The target is a plasmid stabilization system protein from Alphaproteobacteria. The site considered here is a largely helical surface bordered by a stretch of strand, and the binder is a nanobody.

Target sequence: MPKPWRLTRQAERSLVEIARWTLETFGPRQAEAYEADLIARCAAIAAGEAPSQDCRRLIDPDLPEDLRFTRAGQHFIVFVEMPDQVVVVDVLHSRSDLPRRLASLGPRKDPEQH

Starting nanobody: QLQLVETGGGLVKPGGSLRLSCVVSGFTVSSYSMAWVRQAPGKELEWVSDIRTIIDDIYYADSVKGRFTISTDNAKNTLYLQMSSLKPEDTAVYYCARVDYSGYGGKIYWGQGTQVTVSS

Predicted starting complex, target first:
Amino acid sequence: MPKPWRLTRQAERSLVEIARWTLETFGPRQAEAYEADLIARCAAIAAGEAPSQDCRRLIDPDLPEDLRFTRAGQHFIVFVEMPDQVVVVDVLHSRSDLPRRLASLGPRKDPEQH
Amino acid sequence: QLQLVETGGGLVKPGGSLRLSCVVSGFTVSSYSMAWVRQAPGKELEWVSDIRTIIDDIYYADSVKGRFTISTDNAKNTLYLQMSSLKPEDTAVYYCARVDYSGYGGKIYWGQGTQVTVSS
Repeated sequence: MPKPWRLTRQAERSLVEIARWTLETFGPRQAEAYEADLIARCAAIAAGEAPSQDCRRLIDPDLPEDLRFTRAGQHFIVFVEMPDQVVVVDVLHSRSDLPRRLASLGPRKDPEQH
Repeated sequence: QLQLVETGGGLVKPGGSLRLSCVVSGFTVSSYSMAWVRQAPGKELEWVSDIRTIIDDIYYADSVKGRFTISTDNAKNTLYLQMSSLKPEDTAVYYCARVDYSGYGGKIYWGQGTQVTVSS
């Protein structure tokens, strides 16, 4: 049985932004097809059927060790695989500045004690 | 079972106002990203606005900022677009849409559309 999977709020926002851009650029048929492909890749990740790569190794060594990514079309699906579920953390354009876009997921600088 | 029904379109003079409604059934309007998308004659589709009520996340296209307001009424399960200061370039068919990424696939569900005509 494939694991359940879910989107964070940021991942859902990113998917809405992708749908908006794709619809305006390519029209409704291509927008639906592309969004379906992204969602199918999320399901494949949860089923253990999609190859993925380590974000810490390939993007930024300060990122969490359990953060992974896989390509879907023009985007990377960034996720964490937990024992009981897969959590999709973001969906990012493959040409974006991935270290910068993912920086909030890395170790935080210790804030001043107040 | 799942339905989105737009109403409230019509003919209005430049500078006038209209409120579009989208009554939904088969799902709860506040649980999804909801959008208004329009198509002017001979033009590509334009994403006008979207809202996710639970997190107060709202988007407006630059062409409508300050003139249009998107909102929901959860008790009536209805999405609204309040349009003011209407211009001839706002003439279009306006569609209500649901963008669903949680549990039911990544589909955009559309209503039938309502015509808005802004003409002197």

Numbering is sequential along each chain and follows no antibody scheme. The target's site combines basic residues (Arg9, Arg13, Arg20), acidic ones (Glu12, Glu24, Glu32, Glu35) and nonpolar ones, including Trp5, Val16, Leu23 and Ile39. All structures and binding effects are computed rather than measured, and may be mistaken. Every replacement is made in the nanobody, on the running best.

## Design 1

The predicted consequence of p.Thr53Ala + p.Gly105Ser for complex formation is a gain. The starting nanobody cannot be placed reliably on the target, whereas this one adopts a defined position. Ala53 in CDR2 makes no lasting contact, and Ser105 in CDR3 only grazes target Ala36 and Ile39, so the contacts do not explain the gain. Both replacements are carried forward.

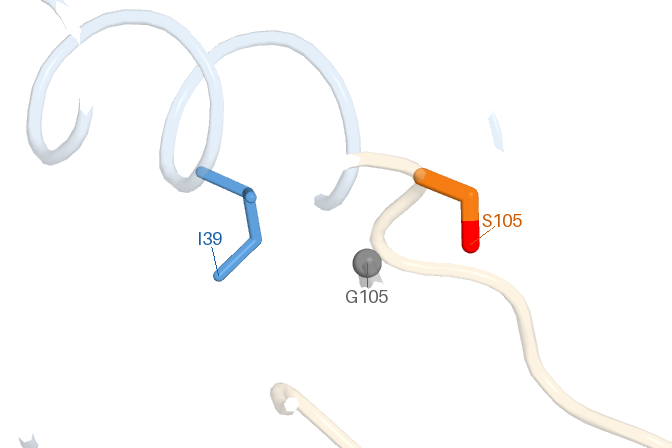
p.Gly105Ser beside target Ile39, with the old side chain in gray, the new in orange and target residues in blue. The close-ups each come from a single predicted structure, whose polar contacts are dashed; the description keeps to bonds found in a majority of the models.

## Design 2

Under p.Ser33Gly + p.Asp57Arg + p.Gly103Asp, predicted binding is far worse. In the running best, Ser33 in CDR1 hydrogen-bonds to target Glu12, Asp57 in CDR2 forms a salt bridge with target Arg13, and Gly103 in CDR3 skims target Trp5 and Ile39. The variant has no dependable placement. Losing the hydroxyl and setting arginine against arginine are plausible causes.

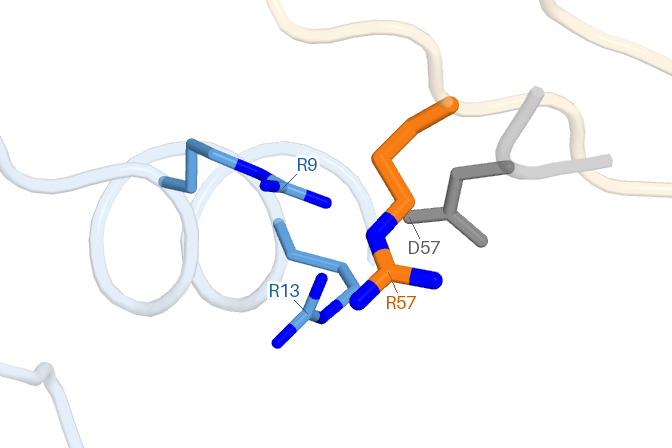
p.Asp57Arg with target Arg9 and Arg13.

## Design 3

Once p.Arg52Asn + p.Ile55Leu + p.Ser105Gly is made, the modelled interaction is undermined, and its geometry becomes uncertain. In CDR2, neutral asparagine cannot keep the salt bridge from Arg52 to target Glu12, and leucine reshapes the side chain resting on target Arg9. Position 105 also reverts to flexible glycine. Any of these could contribute.

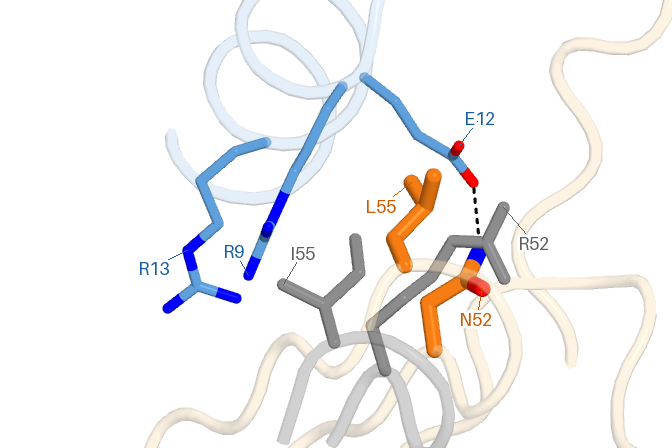
p.Ile55Leu and p.Arg52Asn near target Arg9, Glu12 and Arg13.

## Design 4

For p.Arg52Leu + p.Ile108Phe, the computed result is a large loss in complex formation. Leucine gives up the charge pairing with target Glu12, while phenylalanine enlarges a CDR3 residue that had no persistent contact. No credible complex emerges, and the effects cannot be separated here.

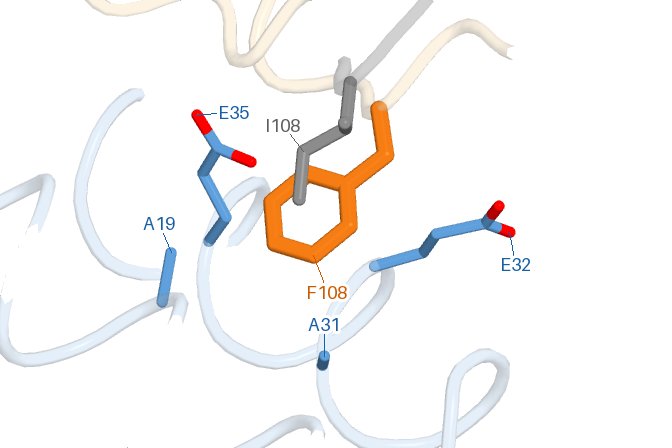
p.Ile108Phe with target Ala19, Ala31, Glu32 and Glu35.

## Design 5

Under p.Ser31Gly + p.Ile108Phe, binding is expected to be worse. Neither Ser31 in CDR1 nor Ile108 steadily touches the target in the running best, so no broken contact accounts for the variant's failure to settle. Altered loop conformation is one possibility.

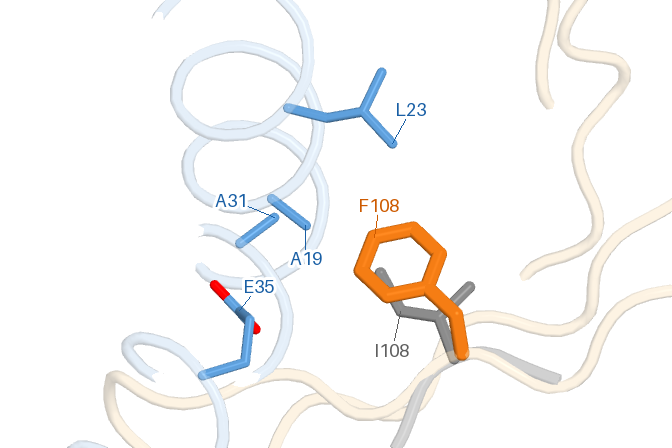
p.Ile108Phe laid onto the running best's pose, with target Ala19, Leu23, Ala31 and Glu35.

## Design 6

Once p.Arg52Gln + p.Gly106Pro + p.Ile108Phe is introduced, the predicted interaction is severely weakened, with no reliable arrangement. Glutamine lacks the charge that paired with target Glu12. Gly106 in CDR3 lies lightly against target Glu32, Glu35, Ala36 and Ile39, an approach that proline's restricted backbone may prevent.

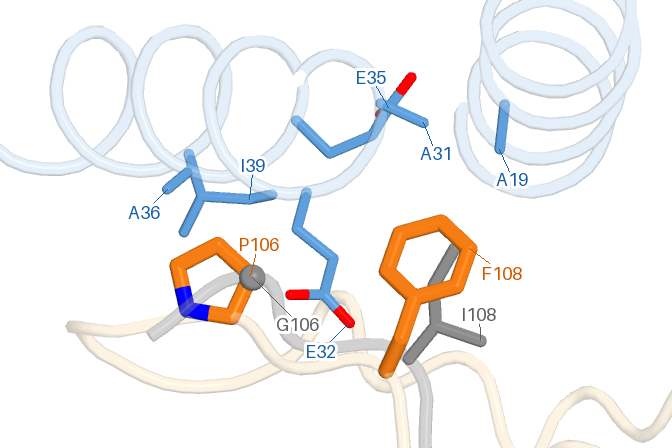
p.Ile108Phe and p.Gly106Pro with target Ala19, Ala31, Glu32, Glu35, Ala36 and Ile39.

## Design 7

The combination p.Ile55Gln + p.Tyr59Phe + p.Gly106Asn brings a large predicted loss in complex formation. In CDR2 of the running best, Ile55 leans on target Arg9 and Tyr59 on target Arg20. The former becomes polar and the latter loses its hydroxyl, while Asn106 may crowd the helix that glycine skirted. The variant's position is too uncertain to distinguish these explanations.

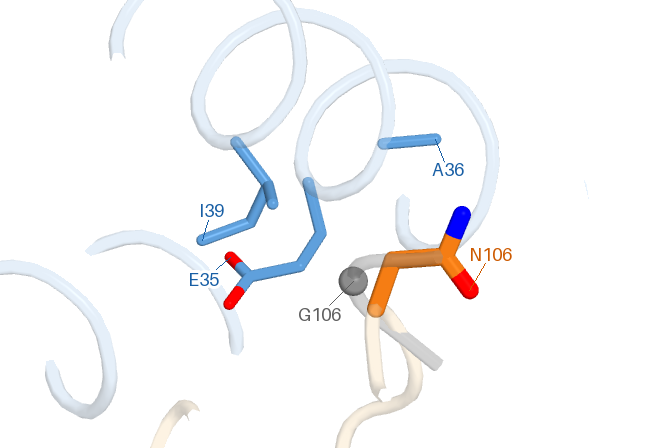
p.Gly106Asn beside target Glu35, Ala36 and Ile39.

## Design 8

Under p.Arg52Asn + p.Ser105Gly + p.Gly106Pro, modelled binding is far worse, and the complex is again poorly defined. The charge facing target Glu12 is removed, and backbone freedom changes in the CDR3 segment beside target Ala36 and Ile39. Either may matter. Design 1 remains the running best.

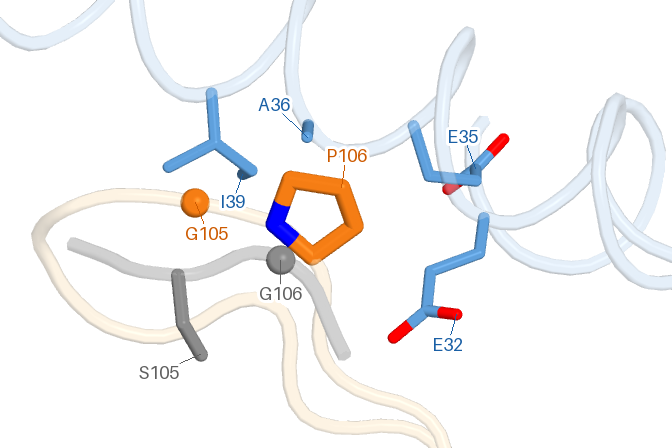
p.Gly106Pro and p.Ser105Gly laid onto the running best's pose, with target Glu32, Glu35, Ala36 and Ile39.

## Design 9

Once p.Arg52Leu + p.Ile54Glu + p.Ile108Phe is made, the predicted interaction is greatly strengthened, and this becomes the running best. Position 52 trades its salt bridge to target Glu12 for packing against target Arg9 and Arg13. Glu54, replacing an unengaged CDR2 isoleucine, forms a salt bridge with target Arg9. Phe108 settles among target Ala19, Leu23, Ala31, Glu32 and Glu35, with a backbone hydrogen bond to Glu32.

Elsewhere, nanobody Ser33 gains hydrogen bonds to target Glu12 and Arg13, and nanobody Asp50 pairs with that arginine. In CDR3, Tyr101 loses a hydrogen bond to target Val16, and Tyr104 leaves target Ala43.

Only Glu54 separates this design from Design 4, so it is decisive in this background, although its effect alone is untested. Removing a positive charge and adding a negative one probably suits CDR2 to the target's neighboring arginines.

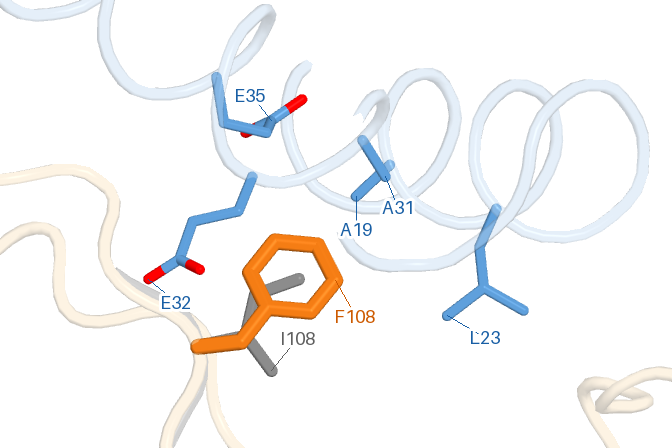
p.Ile108Phe among target Ala19, Leu23, Ala31, Glu32 and Glu35.

## Design 10

The computed consequence of p.Ser33Asp + p.Leu52Ile is a large loss in complex formation. Where Ser33 hydrogen-bonded to target Glu12 and Arg13, aspartate puts a negative charge beside the glutamate, which probably repels it. Ile52 still meets target Arg13 but no longer Arg9. Nanobody Asp50 also loses contact with target Val16 and Arg20, and new packing by nanobody Val37 and Tyr101 does not compensate.

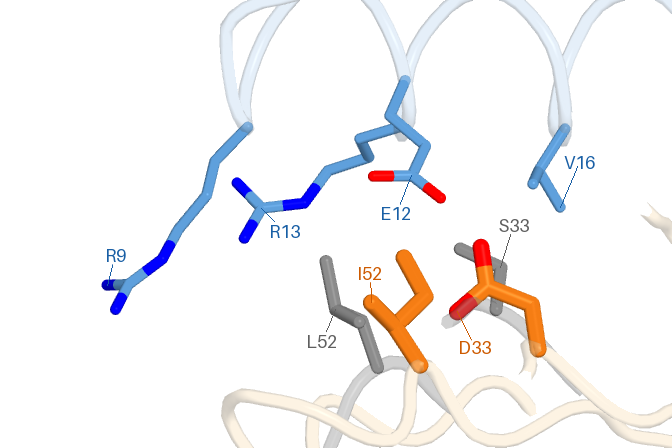
p.Ser33Asp and p.Leu52Ile with target Arg9, Glu12, Arg13 and Val16.

## Design 11

Under p.Asp57Phe + p.Ile58Thr + p.Ser105Tyr, binding is predicted to be far worse. Phe57 still lies against target Arg13, but without aspartate's salt bridge or backbone hydrogen bond. Thr58 loses a faint contact with the same arginine, and nanobody Ser33 and Asp50 lose their bonds to it. Tyr105, despite its size, merely brushes target Ile39. The dismantled polar network around target Arg13 is the likeliest cause.

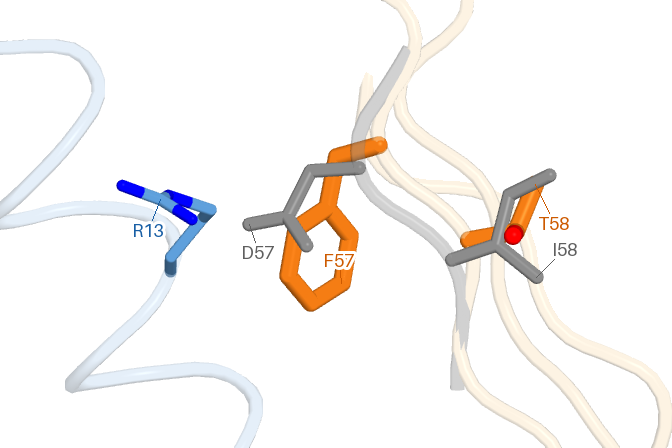
p.Asp57Phe and p.Ile58Thr beside target Arg13.

## Design 12

With p.Ser31Gly + p.Val99Ile + p.Tyr104Lys in place, the modelled interaction is strengthened, and all three are carried forward. Their own contacts hardly change: Gly31 stays at the fringe of target Arg9, and Ile99 in CDR3 at that of target Ala19 and Glu35. Lys104, like tyrosine, lies along target Trp5 and hydrogen-bonds to its backbone, as suits a long side chain with a donor at its tip.

Nanobody Tyr101, however, gains packing against target Val16 and recovers the hydrogen bond to its backbone. The benefit may therefore be indirect, and no single replacement can be credited.

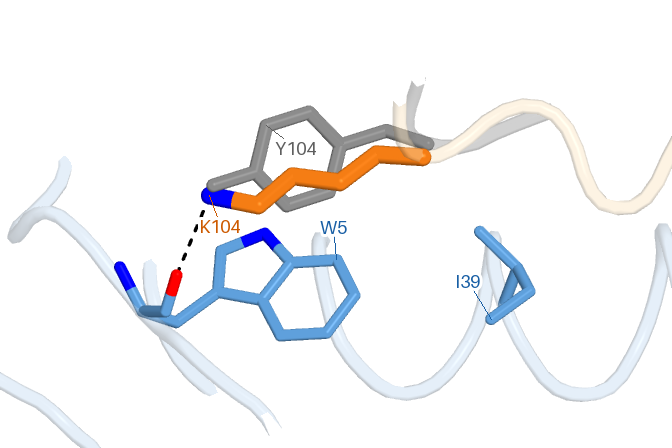
p.Tyr104Lys with target Trp5 and Ile39.

## Design 13

For p.Leu52Trp + p.Ile99His + p.Lys104Asp, the expected effect on complex formation is a large loss. Tryptophan may be too bulky for leucine's place against target Arg9 and Arg13, and histidine adds polarity near target Ala19 and Glu35. Aspartate has neither lysine's reach nor its donor group for target Trp5. With no trustworthy structure for the variant, these explanations remain conjectures.

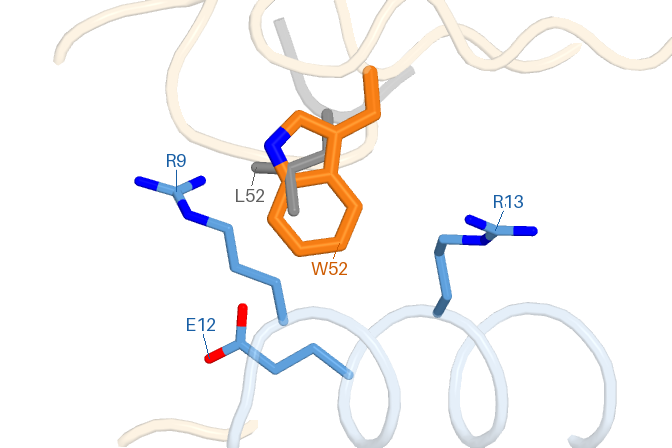
p.Leu52Trp near target Arg9, Glu12 and Arg13.

## Design 14

Under p.Asp50Gln + p.Tyr59Glu + p.Ser105Trp, computed binding is far worse, and the nanobody finds no clear orientation. Asp50 in CDR2 pairs with target Arg13 and touches target Val16, and glutamine cannot supply its charge. Glu59 removes the ring lying against target Arg20, while Trp105 puts bulk where serine only skimmed the surface. All three may contribute.

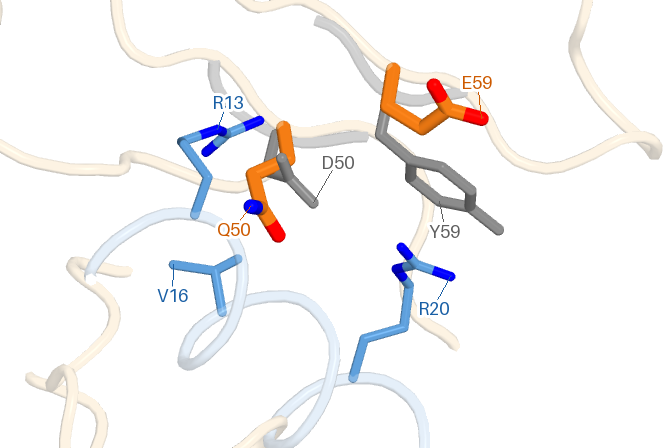
p.Asp50Gln and p.Tyr59Glu laid onto the running best's pose, with target Arg13, Val16 and Arg20.

## Design 15

Once p.Leu52Asn + p.Phe108Ile is made, the predicted interaction is badly undermined. Asn52 hydrogen-bonds to target Glu12 but abandons the packing against target Arg9 and Arg13. Ile108 retains target Ala31 and Glu32 but loses Glu35. Nanobody Ser33 also loses hydrogen bonds, and Glu54 its salt bridge, suggesting that the new polar contact comes at the expense of its neighbors.

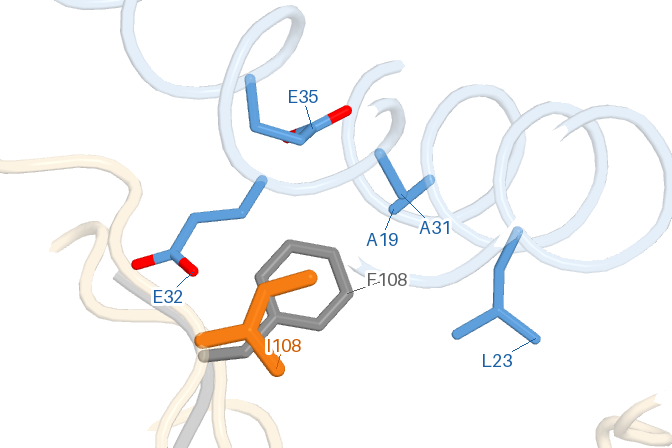
p.Phe108Ile with target Ala19, Leu23, Ala31, Glu32 and Glu35.

## Design 16

The pair p.Asp50Tyr + p.Lys104Tyr produces a large modelled loss in complex formation. Tyr50 keeps target Val16 and hydrogen-bonds to target Glu17, but forfeits the salt bridge to target Arg13. Tyr104 touches target Trp5 without bonding to its backbone. Nanobody Ser33 loses hydrogen bonds and framework Trp47 leaves target Glu24, although Phe108 gains target Ala19. Since Design 9 accommodates Tyr104, position 50 is the likelier cause.

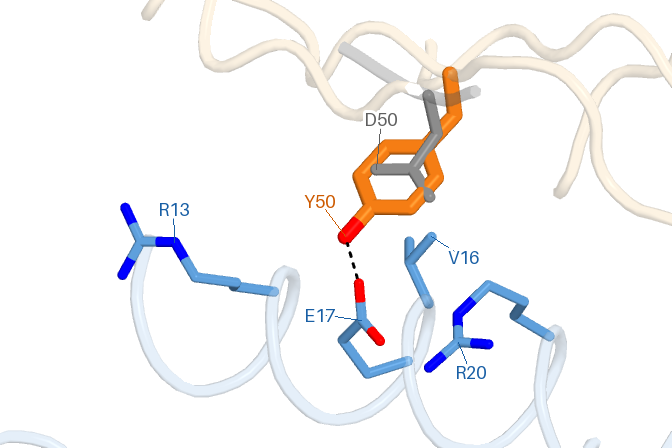
p.Asp50Tyr with target Arg13, Val16, Glu17 and Arg20.

## Design 17

Under p.Asp50Glu + p.Leu52Ile, predicted binding is far worse, with no well-defined complex. Both replacements conserve chemistry, but one lengthens the acid paired with target Arg13, and the other moves the branch point of the side chain against target Arg9 and Arg13. This patch appears sensitive to shape as well as charge.

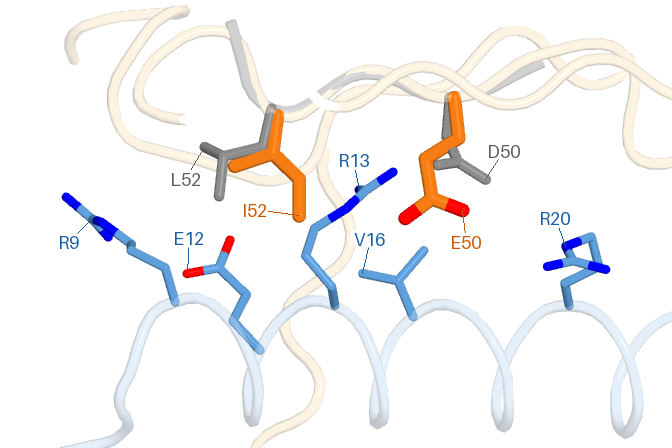
p.Leu52Ile and p.Asp50Glu laid onto the running best's pose, with target Arg9, Glu12, Arg13, Val16 and Arg20.

## What the predictions favor

The best design overall is Design 12, which is predicted to bind far better than the start and has a confidently modelled interface. It carries p.Ser31Gly + p.Arg52Leu + p.Thr53Ala + p.Ile54Glu + p.Val99Ile + p.Tyr104Lys + p.Gly105Ser + p.Ile108Phe.

Final nanobody: QLQLVETGGGLVKPGGSLRLSCVVSGFTVSGYSMAWVRQAPGKELEWVSDILAEIDDIYYADSVKGRFTISTDNAKNTLYLQMSSLKPEDTAVYYCARIDYSGKSGKFYWGQGTQVTVSS

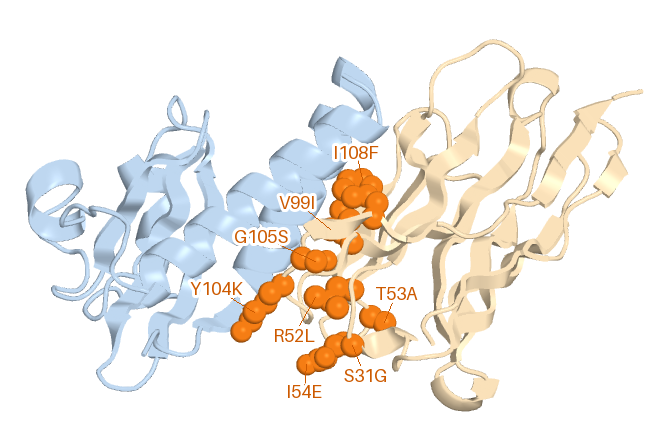
The whole final complex, with the target in pale blue, the nanobody in pale orange and side chains that differ from the start as orange spheres.

The predictions favor an acidic CDR2 facing the target's arginines, with Glu54 paired to target Arg9, and Asp50 and Asp57 to target Arg13. Aliphatic Leu52 and Ile55 supply packing in this patch, aromatic Tyr59 covers target Arg20, and a small, neutral Ser33 bonds to both target Glu12 and Arg13.

In CDR3 they favor aromatic Tyr101, which lies against target Leu7, Glu12, Leu15, Val16 and Ile39 and hydrogen-bonds to target Glu35, and Phe108 against target Ala31, Glu32 and Glu35. Position 104 suits a long hydrogen-bond donor beside target Trp5. Framework Leu45, Trp47 and Trp110 provide a nonpolar surface around target Leu23, although they, like Tyr101, are never varied.

The predictions disfavor designs that put an acid at nanobody position 33, replace either Asp50 or Asp57, exchange Leu52 for isoleucine, asparagine or tryptophan, place a large aromatic at 105, or give up Gly106. Because these replacements all come in combinations, they support the overall pattern of complementary charge and close fit more firmly than any rule for a single position.